# Substitutions in an antibody Fv against an HTH hxlR-type protein

The target is an HTH hxlR-type domain-containing protein from Actinomycetes.

Target sequence: MVGHAPARDQDDGPLADCPDSALVPPGHEPHCPVDITIATLGGRWTPLVLREFLRRGQATYSELSAALPALSDKVLSDRLAQLTSAGVIERHRTPGWPPRVRYLLTSQGRALEPVVRSMWEWGTARRDALS

Starting Fv, numbered sequentially along each chain: VH: EVQLVQSGAEVKKPGASVKVSCKASGYTVNHYLMYWVRQAPGQGLEWIGEIEYHTGIANFNEKFKSRATLTVDTSTSTAYLELSSLRSEDTAVYYCARMDEEFYWGQGTLVTVSS VL: DIQMTQSPSSLSASVGDRVTITCKASQNINSYLAWFQQKPGKAPKGLIRSTSTLLSGVPSRFSGSGSGTDFTLTISSLQPEDFATYYCQQGYSLPLTFGQGTKVEIK

Co-folded model of the target and the binder:
């Protein structure tokens, strides 16, 4: 997508060379597009939490906890913080007693749907081959 | 029965810090906020901030944001308020509270700041 | 910040009187207004949330009304145990703010 003029075979597509991807220093942004995605979705449960948001558009903590009963409170909280920090979801506090906190999927977060779909498709094929 | 039990009174010198605890019992804290409110002697009530137990996310009255820290320990159902760089005007009773369909208050913690 | 102004600052009344305390918000807070009672040396006690919803254990002589910016707490027949300071609080936007209080004294 960038206006660079690299050789088509060398700089096109997901297998193009990604300089500095393995050596990103602390406090610096990843340069490789795959590393940027890893920084957003890293951790075992993060894509599954994101999948719930892709299904629902928004959720409370309780709804996510019920949907993902294998996750401890700490893991779920950490993944919500990770996705919030990355701008994939937004935390919204509404007024009242009690105030209601909901997490809403952003447009940036919805754009991750093809990534989750690819994970699902590969995982489905592997699960079927193992049964 | 819901109960909020706070730590005991504190006497501090100006410039010190204080950490007040608030232990919750009688409910599952996970999806609740803990509010912190203070009351200087003879004065009204002042909201300091709030913290959500399971995420640790806090919101503060801007007046306190540079000096206040709110934390929670979900394993002990305990919330903490730490206030640093204490001044004499920080002398107050500090309350924790849970405010939703019903309102519950801790008994209060007197913090006295004097030289 | 939303300023909450209570009127009167204090009042004296006899047992059996109807007492009215008002709370004015500096901007529209819809119905997100709570009332508290505080006796000397004690933590505040919730009376009413969301303008008019009585909390558990609160006597029915207490009632709340209003919307927008103007709110009222009414005690229909004042009892000796109602001697206290009363506070309103808005729950509409952060920071949450309280009125300055209304002291009710029994004659």
């Amino acid at each position: 997508m960038v206006g660079h003029a690299p050789a088509r075979d060398q700089d096109d597509g997901p297998l193009a060379d990604c300089p500095d991807s393995a050596l990103v220093p602390p406090g610096h942004e990843p340069h490789c597009p795959v590393d940027i995605t890893i920084a957003t979705l890293g951790g075992r449960w993060t894509p599954l939490v994101l999948r719930e948001f892709l299904r629902r558009g928004q959720a409370t903590y309780s709804e996510l906890s019920a949907a993902l009963p294998a996750l401890s409170d700490k893991v779920l909280s950490d993944r919500l913080a990770q996705l919030t920090s990355a701008g994939v979801i937004e935390r919204h506090r509404t007024p009242g007693w009690p105030p209601r906190v909901r997490y809403l999927l952003t447009s940036q977060g919805r754009a991750l749907e093809p990534v989750v779909r690819s994970m699902w498709e590969w995982g489905t094929a592997r699960r079927d081959a193992l049964s | 029965e819901v109960q909020l039990v706070q730590s005991g009174a504190e006497v501090k010198k100006p410039g010190a810090s204080v950490k007040v605890s608030c232990k919750a019992s009688g409910y599952t804290v996970n999806h609740y906020l803990m509010y912190w409110v203070r009351q200087a002697p003879g004065q009204g009530l002042e909201w300091i901030g709030e913290i959500e137990y399971h995420t640790g996310i806090a919101n503060f009255n801007e007046k306190f944001k540079s000096r206040a820290t709110l934390t929670v320990d979900t394993s002990t159902s305990t919330a903490y308020l730490e206030l640093s760089s204490l001044r004499s005007e920080d002398t107050a009773v500090y309350y924790c509270a849970r405010m939703d369909e019903e309102f519950y208050w801790g008994q209060g913690t007197l913090v006295t700041v004097s030289s | 910040d939303i300023q909450m102004t209570q009127s009167p600052s204090s009042l004296s009344a006899s047992v059996g009187d109807r007492v009215t305390i008002t709370c004015k918000a500096s901007q529209n807070i819809n119905s997100y207004l709570a009332w508290f009672q505080q006796k000397p040396g004690k933590a505040p006690k919730g009376l009413i949330r969301s303008t008019s919803t009585l909390l558990s254990g609160v006597p029915s002589r207490f009632s709340g009304s209003g919307s927008g910016t103007d709110f009222t707490l009414t005690i229909s027949s004042l009892q000796p145990e109602d001697f206290a300071t009363y506070y309103c609080q808005q729950g509409y936007s952060l920071p949450l703010t309280f009125g300055q209080g209304t002291k009710v004294e029994i004659k």

All structures and binding changes here come from a model's predictions, and none is measured.

## Heavy D100S

What happens when heavy Asp100, in CDR-H3, becomes a small, neutral serine?

Result: Computed binding goes up, and this variant becomes the working design. Aspartate packs on target Pro98, whereas serine only grazes Trp97 and Pro98. Hydrogen bonds from heavy His31 to target Ser62 and from light Gly91 to target Gly96 disappear, so the contacts do not explain the gain. Removing a charge beside nonpolar rings may help.

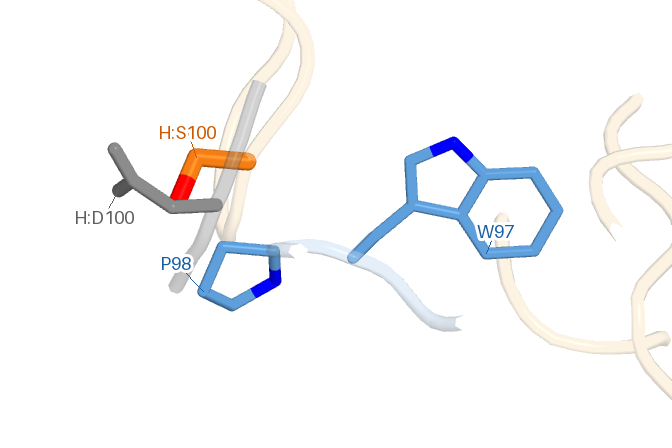
Heavy D100S near target Trp97 and Pro98, with the old side chain gray, the new one orange and target residues blue. Here and below, any dashes link polar atoms that lie close in one sampled model; the text goes by what most predictions agree on, which may be fewer bonds.

## Heavy M99I

Next door, how does branched isoleucine compare with flexible heavy Met99?

Result: The variant is more likely to bind, by the model, and M99I is carried forward. Methionine merely brushes the target's Trp97–Pro99 loop, while isoleucine packs on Trp97 and Pro98. Heavy Tyr35 and light Tyr32 also gain contacts with Trp97, and heavy Glu101 forms a salt bridge with target Arg100, though light Leu94 leaves target Arg93. The stiffer side chain probably seats the loop more snugly.

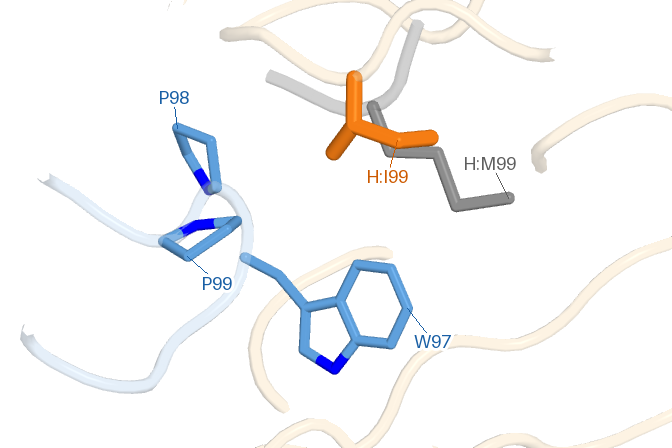
Heavy M99I beside target Trp97, Pro98 and Pro99, with the old binder overlaid on the new pose.

## Heavy H54F

Does it matter if heavy His54, in CDR-H2, becomes nonpolar phenylalanine?

Result: Computed binding holds steady, so histidine stays. Both rings pack on target Tyr61. Phenylalanine adds contact with target Asp73 but loses the backbone hydrogen bond to target Ser77, a trade that may even out.

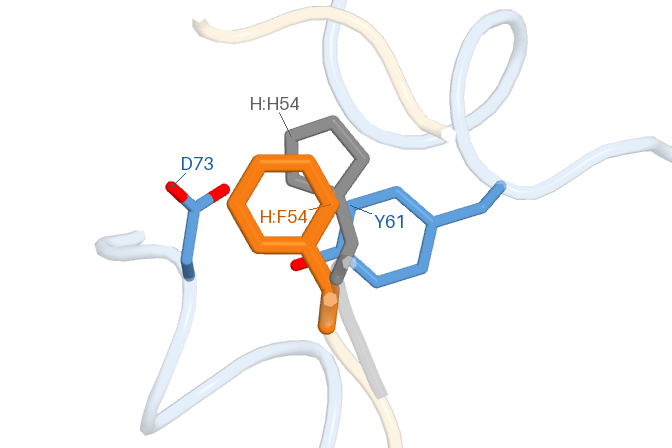
Heavy H54F with target Tyr61 and Asp73.

## Heavy E50Q and heavy I99L

What if heavy Glu50, in CDR-H2, becomes neutral glutamine while heavy Ile99 becomes leucine?

Result: The pair is expected to hurt badly and is dropped. The model cannot place this binder with confidence, so its contacts are unknown. In the working design, Glu50 forms a salt bridge with target Arg93, and Ile99 packs on target Trp97 and Pro98. Glutamine cannot supply that charge and leucine branches differently, so either or both could be responsible.

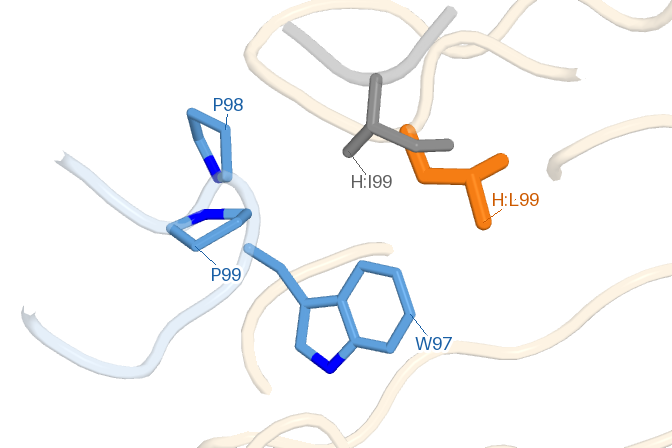
Heavy I99L near target Trp97, Pro98 and Pro99, with the variant overlaid on the earlier design's pose.

## Light A34P

What does proline do in place of light Ala34, at the end of CDR-L1?

Result: A large predicted loss leaves alanine in place. Both residues pack on target Trp97, but with proline, light Tyr32 and light Arg49 lose their hydrogen bonds to it. New packing on target Val101, Asp73 and Arg93 does not compensate. Proline restricts the backbone and lacks an amide hydrogen, so it may distort the pocket around the tryptophan.

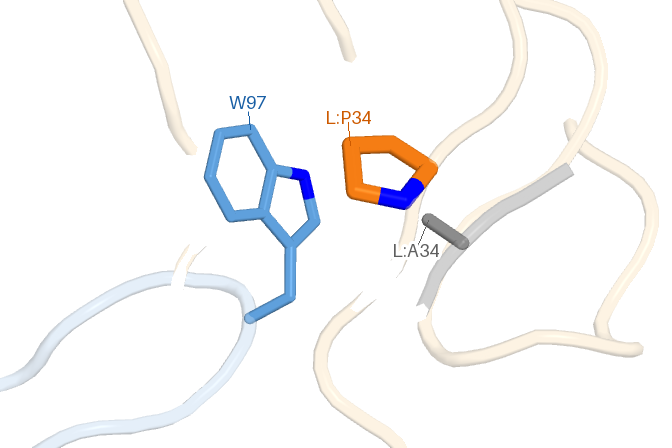
Light A34P beside target Trp97.

## Light Y92L

How does the design fare with leucine replacing aromatic light Tyr92 in CDR-L3?

Result: Predicted binding is about the same, and the working design stands. Tyrosine only skims target Pro95, whereas leucine packs on it, and heavy His54 gains contact with target Asp73. An added contact need not bring a predicted gain.

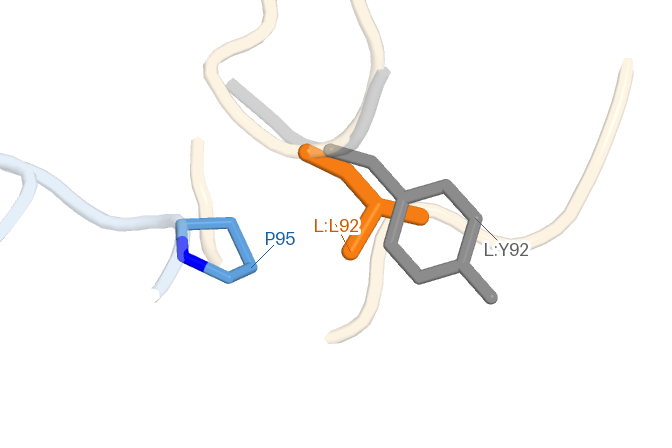
Light Y92L beside target Pro95.

## Heavy T55K

What follows when heavy Thr55, in CDR-H2, becomes a long, positively charged lysine?

Result: Computed binding goes down sharply, so threonine stays. Both residues pack on target Tyr61. Farther off, light Phe36 loses target Trp97, while light Tyr92 and Leu94 gain packing on target Pro95 and Arg93. These shifts hardly explain so large a drop. Lysine may fit poorly near the target's hydrophobic Leu80 and Val101 and its positive Arg91.

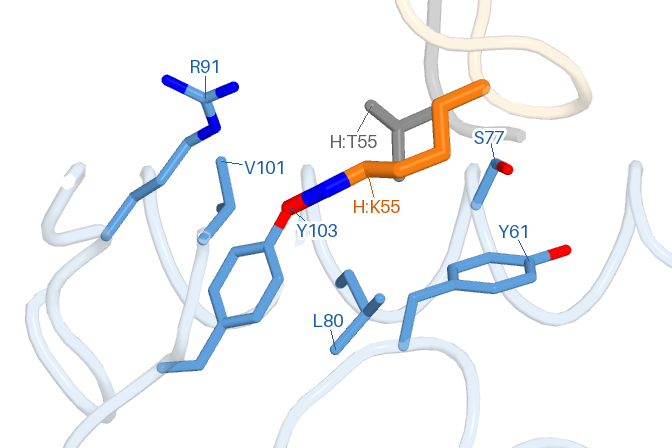
Heavy T55K with target Tyr61, Ser77, Leu80, Arg91, Val101 and Tyr103.

## Light Y92N

Does a small, polar asparagine at light 92 change the picture?

Result: The model sees no real difference, and tyrosine stays. Asparagine is just as marginally in touch with target Pro95, while heavy His54 gains a hydrogen bond to target Asp73. Light 92 seems to contribute little.

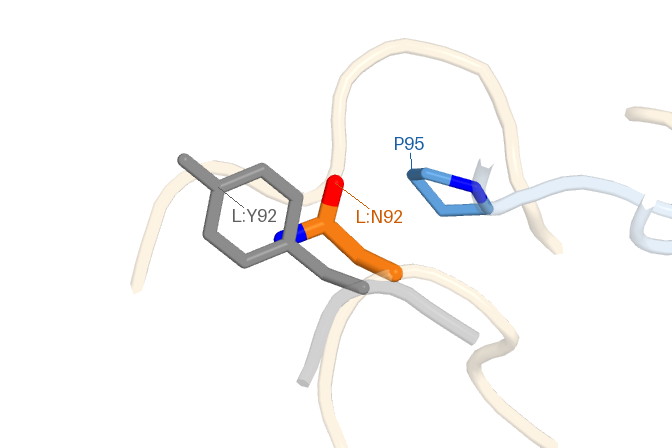
Light Y92N near target Pro95.

## Heavy I99L and light Y92W

What comes of pairing leucine at heavy 99 with bulky tryptophan at light 92?

Result: This variant is less likely to bind, by the model, and is set aside. Tryptophan packs on target Pro95, but leucine only grazes target Trp97 and Pro99, losing isoleucine's fit. Despite some new contacts, heavy Tyr35, Thr55 and Glu101 lose their respective target partners Trp97, Tyr61 and Arg100. Leucine is a plausible cause, since light 92 tolerates other changes, but neither substitution is tested alone.

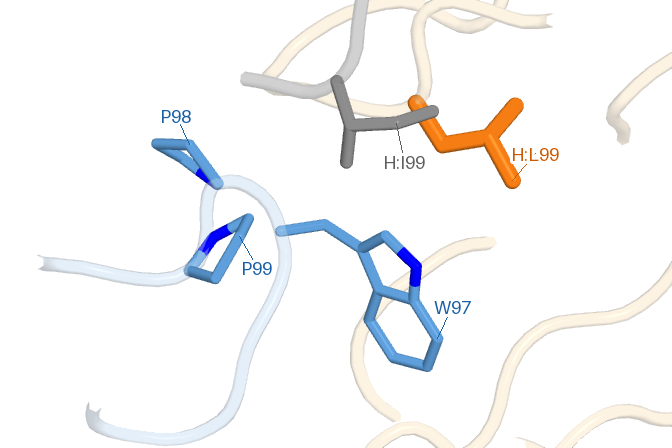
Heavy I99L near target Trp97, Pro98 and Pro99.

## Light S50D

What is the effect of a negative charge in place of light Ser50, in CDR-L2?

Result: The substitution is predicted to be neutral and is not kept. Like serine, aspartate hydrogen-bonds to the backbone of target Trp97, and it adds some packing there. Preserving that bond may be all this position needs.

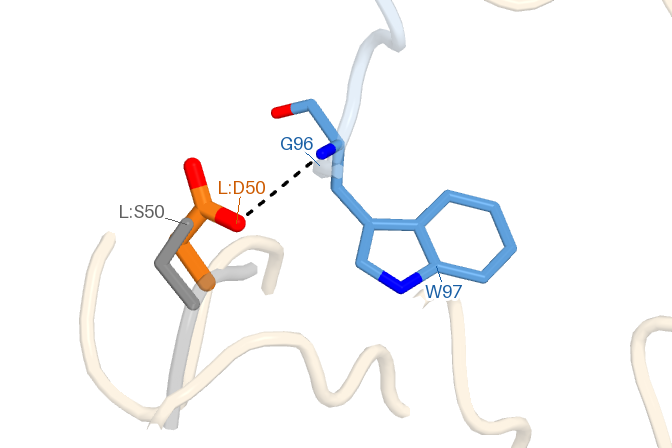
Light S50D with target Gly96 and Trp97.

## Light G91L

What happens when light Gly91, in CDR-L3, gains a leucine side chain?

Result: Computed binding goes down, so glycine remains. In the working design, its backbone hydrogen-bonds to that of target Gly96. Leucine gives up this bond and packs on target Trp97, which loses contacts with heavy Tyr35, light Tyr32 and light Phe36. The added bulk probably pushes the tryptophan away from its other partners.

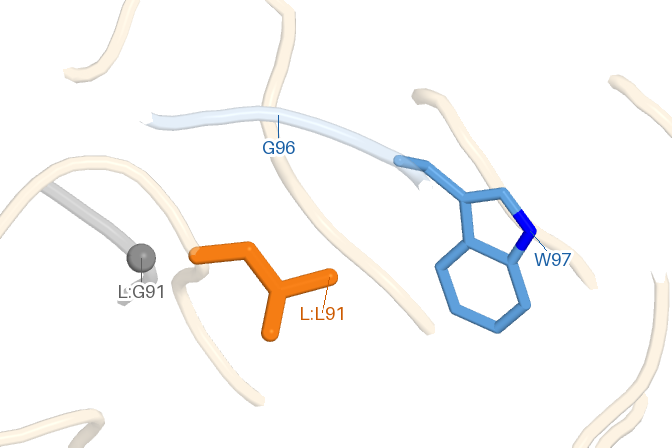
Light G91L with target Gly96 and Trp97.

## Light Y32D

How does short, acidic aspartate compare with light Tyr32 in CDR-L1?

Result: Predicted binding hardly moves, and tyrosine stays. Aspartate loses the packing on target Pro95 but keeps contact with Gly96 and the backbone hydrogen bond to Trp97. A bond made through the main chain can survive a very different side chain.

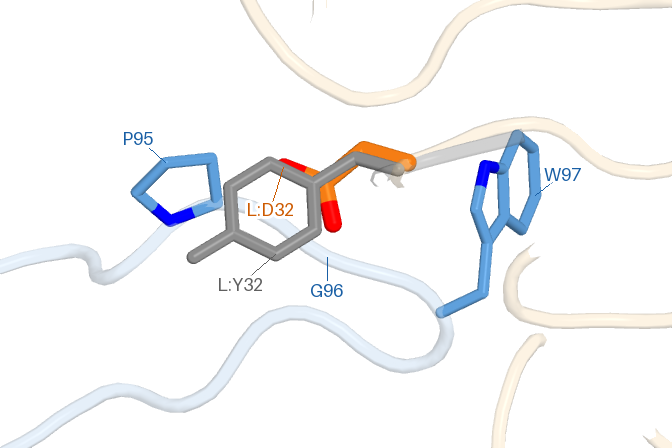
Light Y32D with target Pro95, Gly96 and Trp97.

## Light Q89H

What if a histidine ring replaces light Gln89 at the base of CDR-L3?

Result: This is a predicted loss, and glutamine is retained. Both residues pack on target Trp97, but heavy Tyr35, Ile99 and Glu101 lose contact with target Trp97, Pro98 and Arg100, respectively. Light Tyr92 and Leu94 gain packing on target Pro95 and Arg93, suggesting that the rigid ring shifts the loop away from the heavy chain.

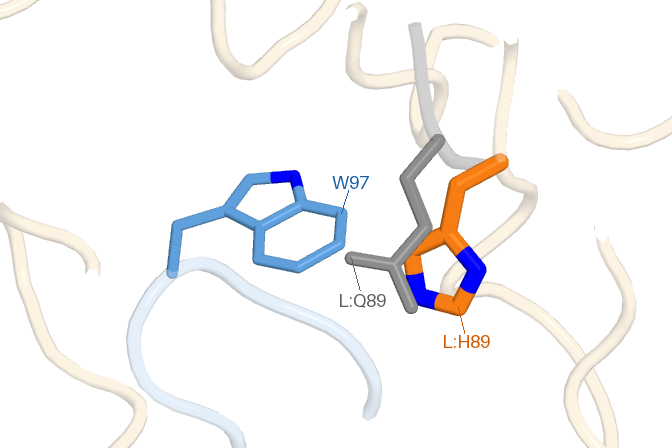
Light Q89H beside target Trp97.

## Light Y32E

Does the longer acid, glutamate, behave differently at light 32?

Result: Computed binding stays level, as does the working design. Like aspartate, glutamate lets go of target Pro95 while keeping the Gly96 contact and the backbone bond to Trp97. Light Leu94 regains target Arg93. The tyrosine ring appears dispensable.

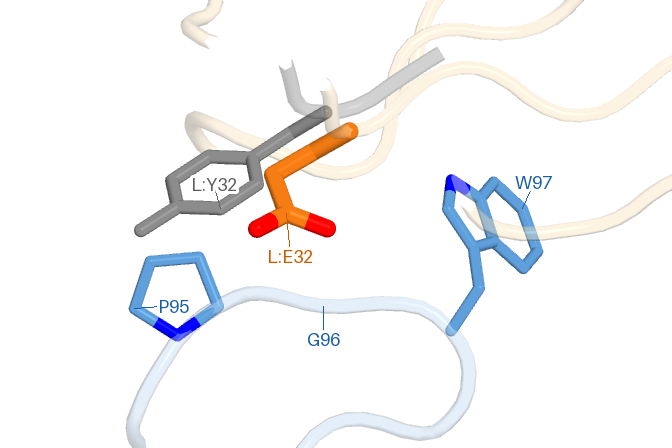
Light Y32E with target Pro95, Gly96 and Trp97.

## Heavy H54P and light L33I

What happens when heavy His54 becomes proline and light Leu33, in CDR-L1, becomes isoleucine?

Result: The pair is expected to help, and both are kept. Proline packs on target Tyr61 and Asp73 and gives up the backbone bond to Ser77, while heavy Asn30 gains a hydrogen bond to target Ser65. Light 33 only brushes target Trp97, before and after. Phenylalanine at heavy 54 makes the same trade without a gain, so proline's rigidity or a subtle effect of isoleucine may matter. The two cannot be separated here.

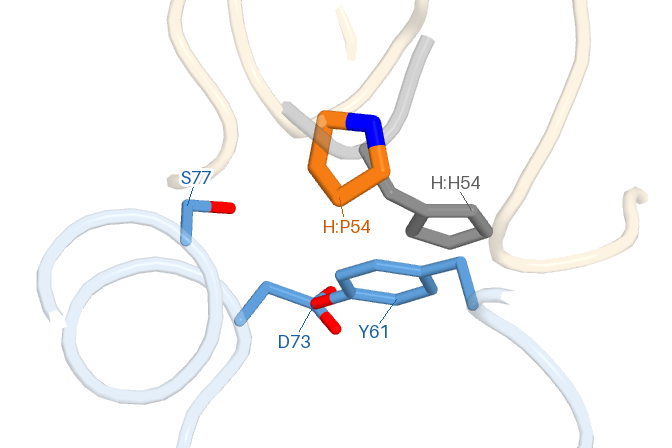
Heavy H54P with target Tyr61, Asp73 and Ser77.

## What this target wants from a binder

The best design carries heavy H54P, M99I and D100S with light L33I. By the model, it is far more likely to bind than the starting Fv, and its interface is confidently predicted.

Final sequence: VH: EVQLVQSGAEVKKPGASVKVSCKASGYTVNHYLMYWVRQAPGQGLEWIGEIEYPTGIANFNEKFKSRATLTVDTSTSTAYLELSSLRSEDTAVYYCARISEEFYWGQGTLVTVSS VL: DIQMTQSPSSLSASVGDRVTITCKASQNINSYIAWFQQKPGKAPKGLIRSTSTLLSGVPSRFSGSGSGTDFTLTISSLQPEDFATYYCQQGYSLPLTFGQGTKVEIK

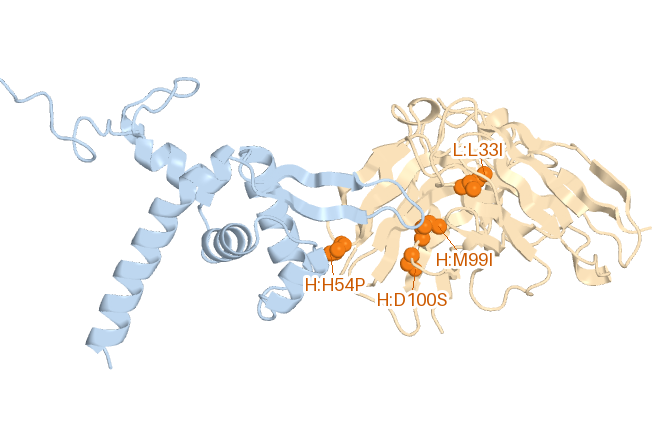
The final complex, with the target pale blue, the binder pale orange and side chains that differ from the start as orange spheres.

The predictions favor a close fit around target Trp97, supplied by heavy Tyr35, Ile99 and Phe103 and light Ala34, Phe36, Arg49 and Gln89. They prefer isoleucine at heavy 99, neutral serine at heavy 100, and glycine at light 91, whose backbone meets target Gly96. Hydrogen bonds from light 32, 49 and 50 also hold the loop.

On the target's strands, Arg93 and Arg91 pair with acidic heavy Glu50 and Glu52, although neither charge is tested alone. Target Tyr61 is met by compact heavy Pro54 and Thr55. Light 32, 50 and 92 tolerate some variety with no predicted gain.

The predictions argue against proline at light 34, lysine at heavy 55, leucine at light 91, histidine at light 89 and both pairings that include heavy I99L. Several of these add contacts yet lower computed binding, so preserving the fit around Trp97 seems to matter more than adding packing elsewhere.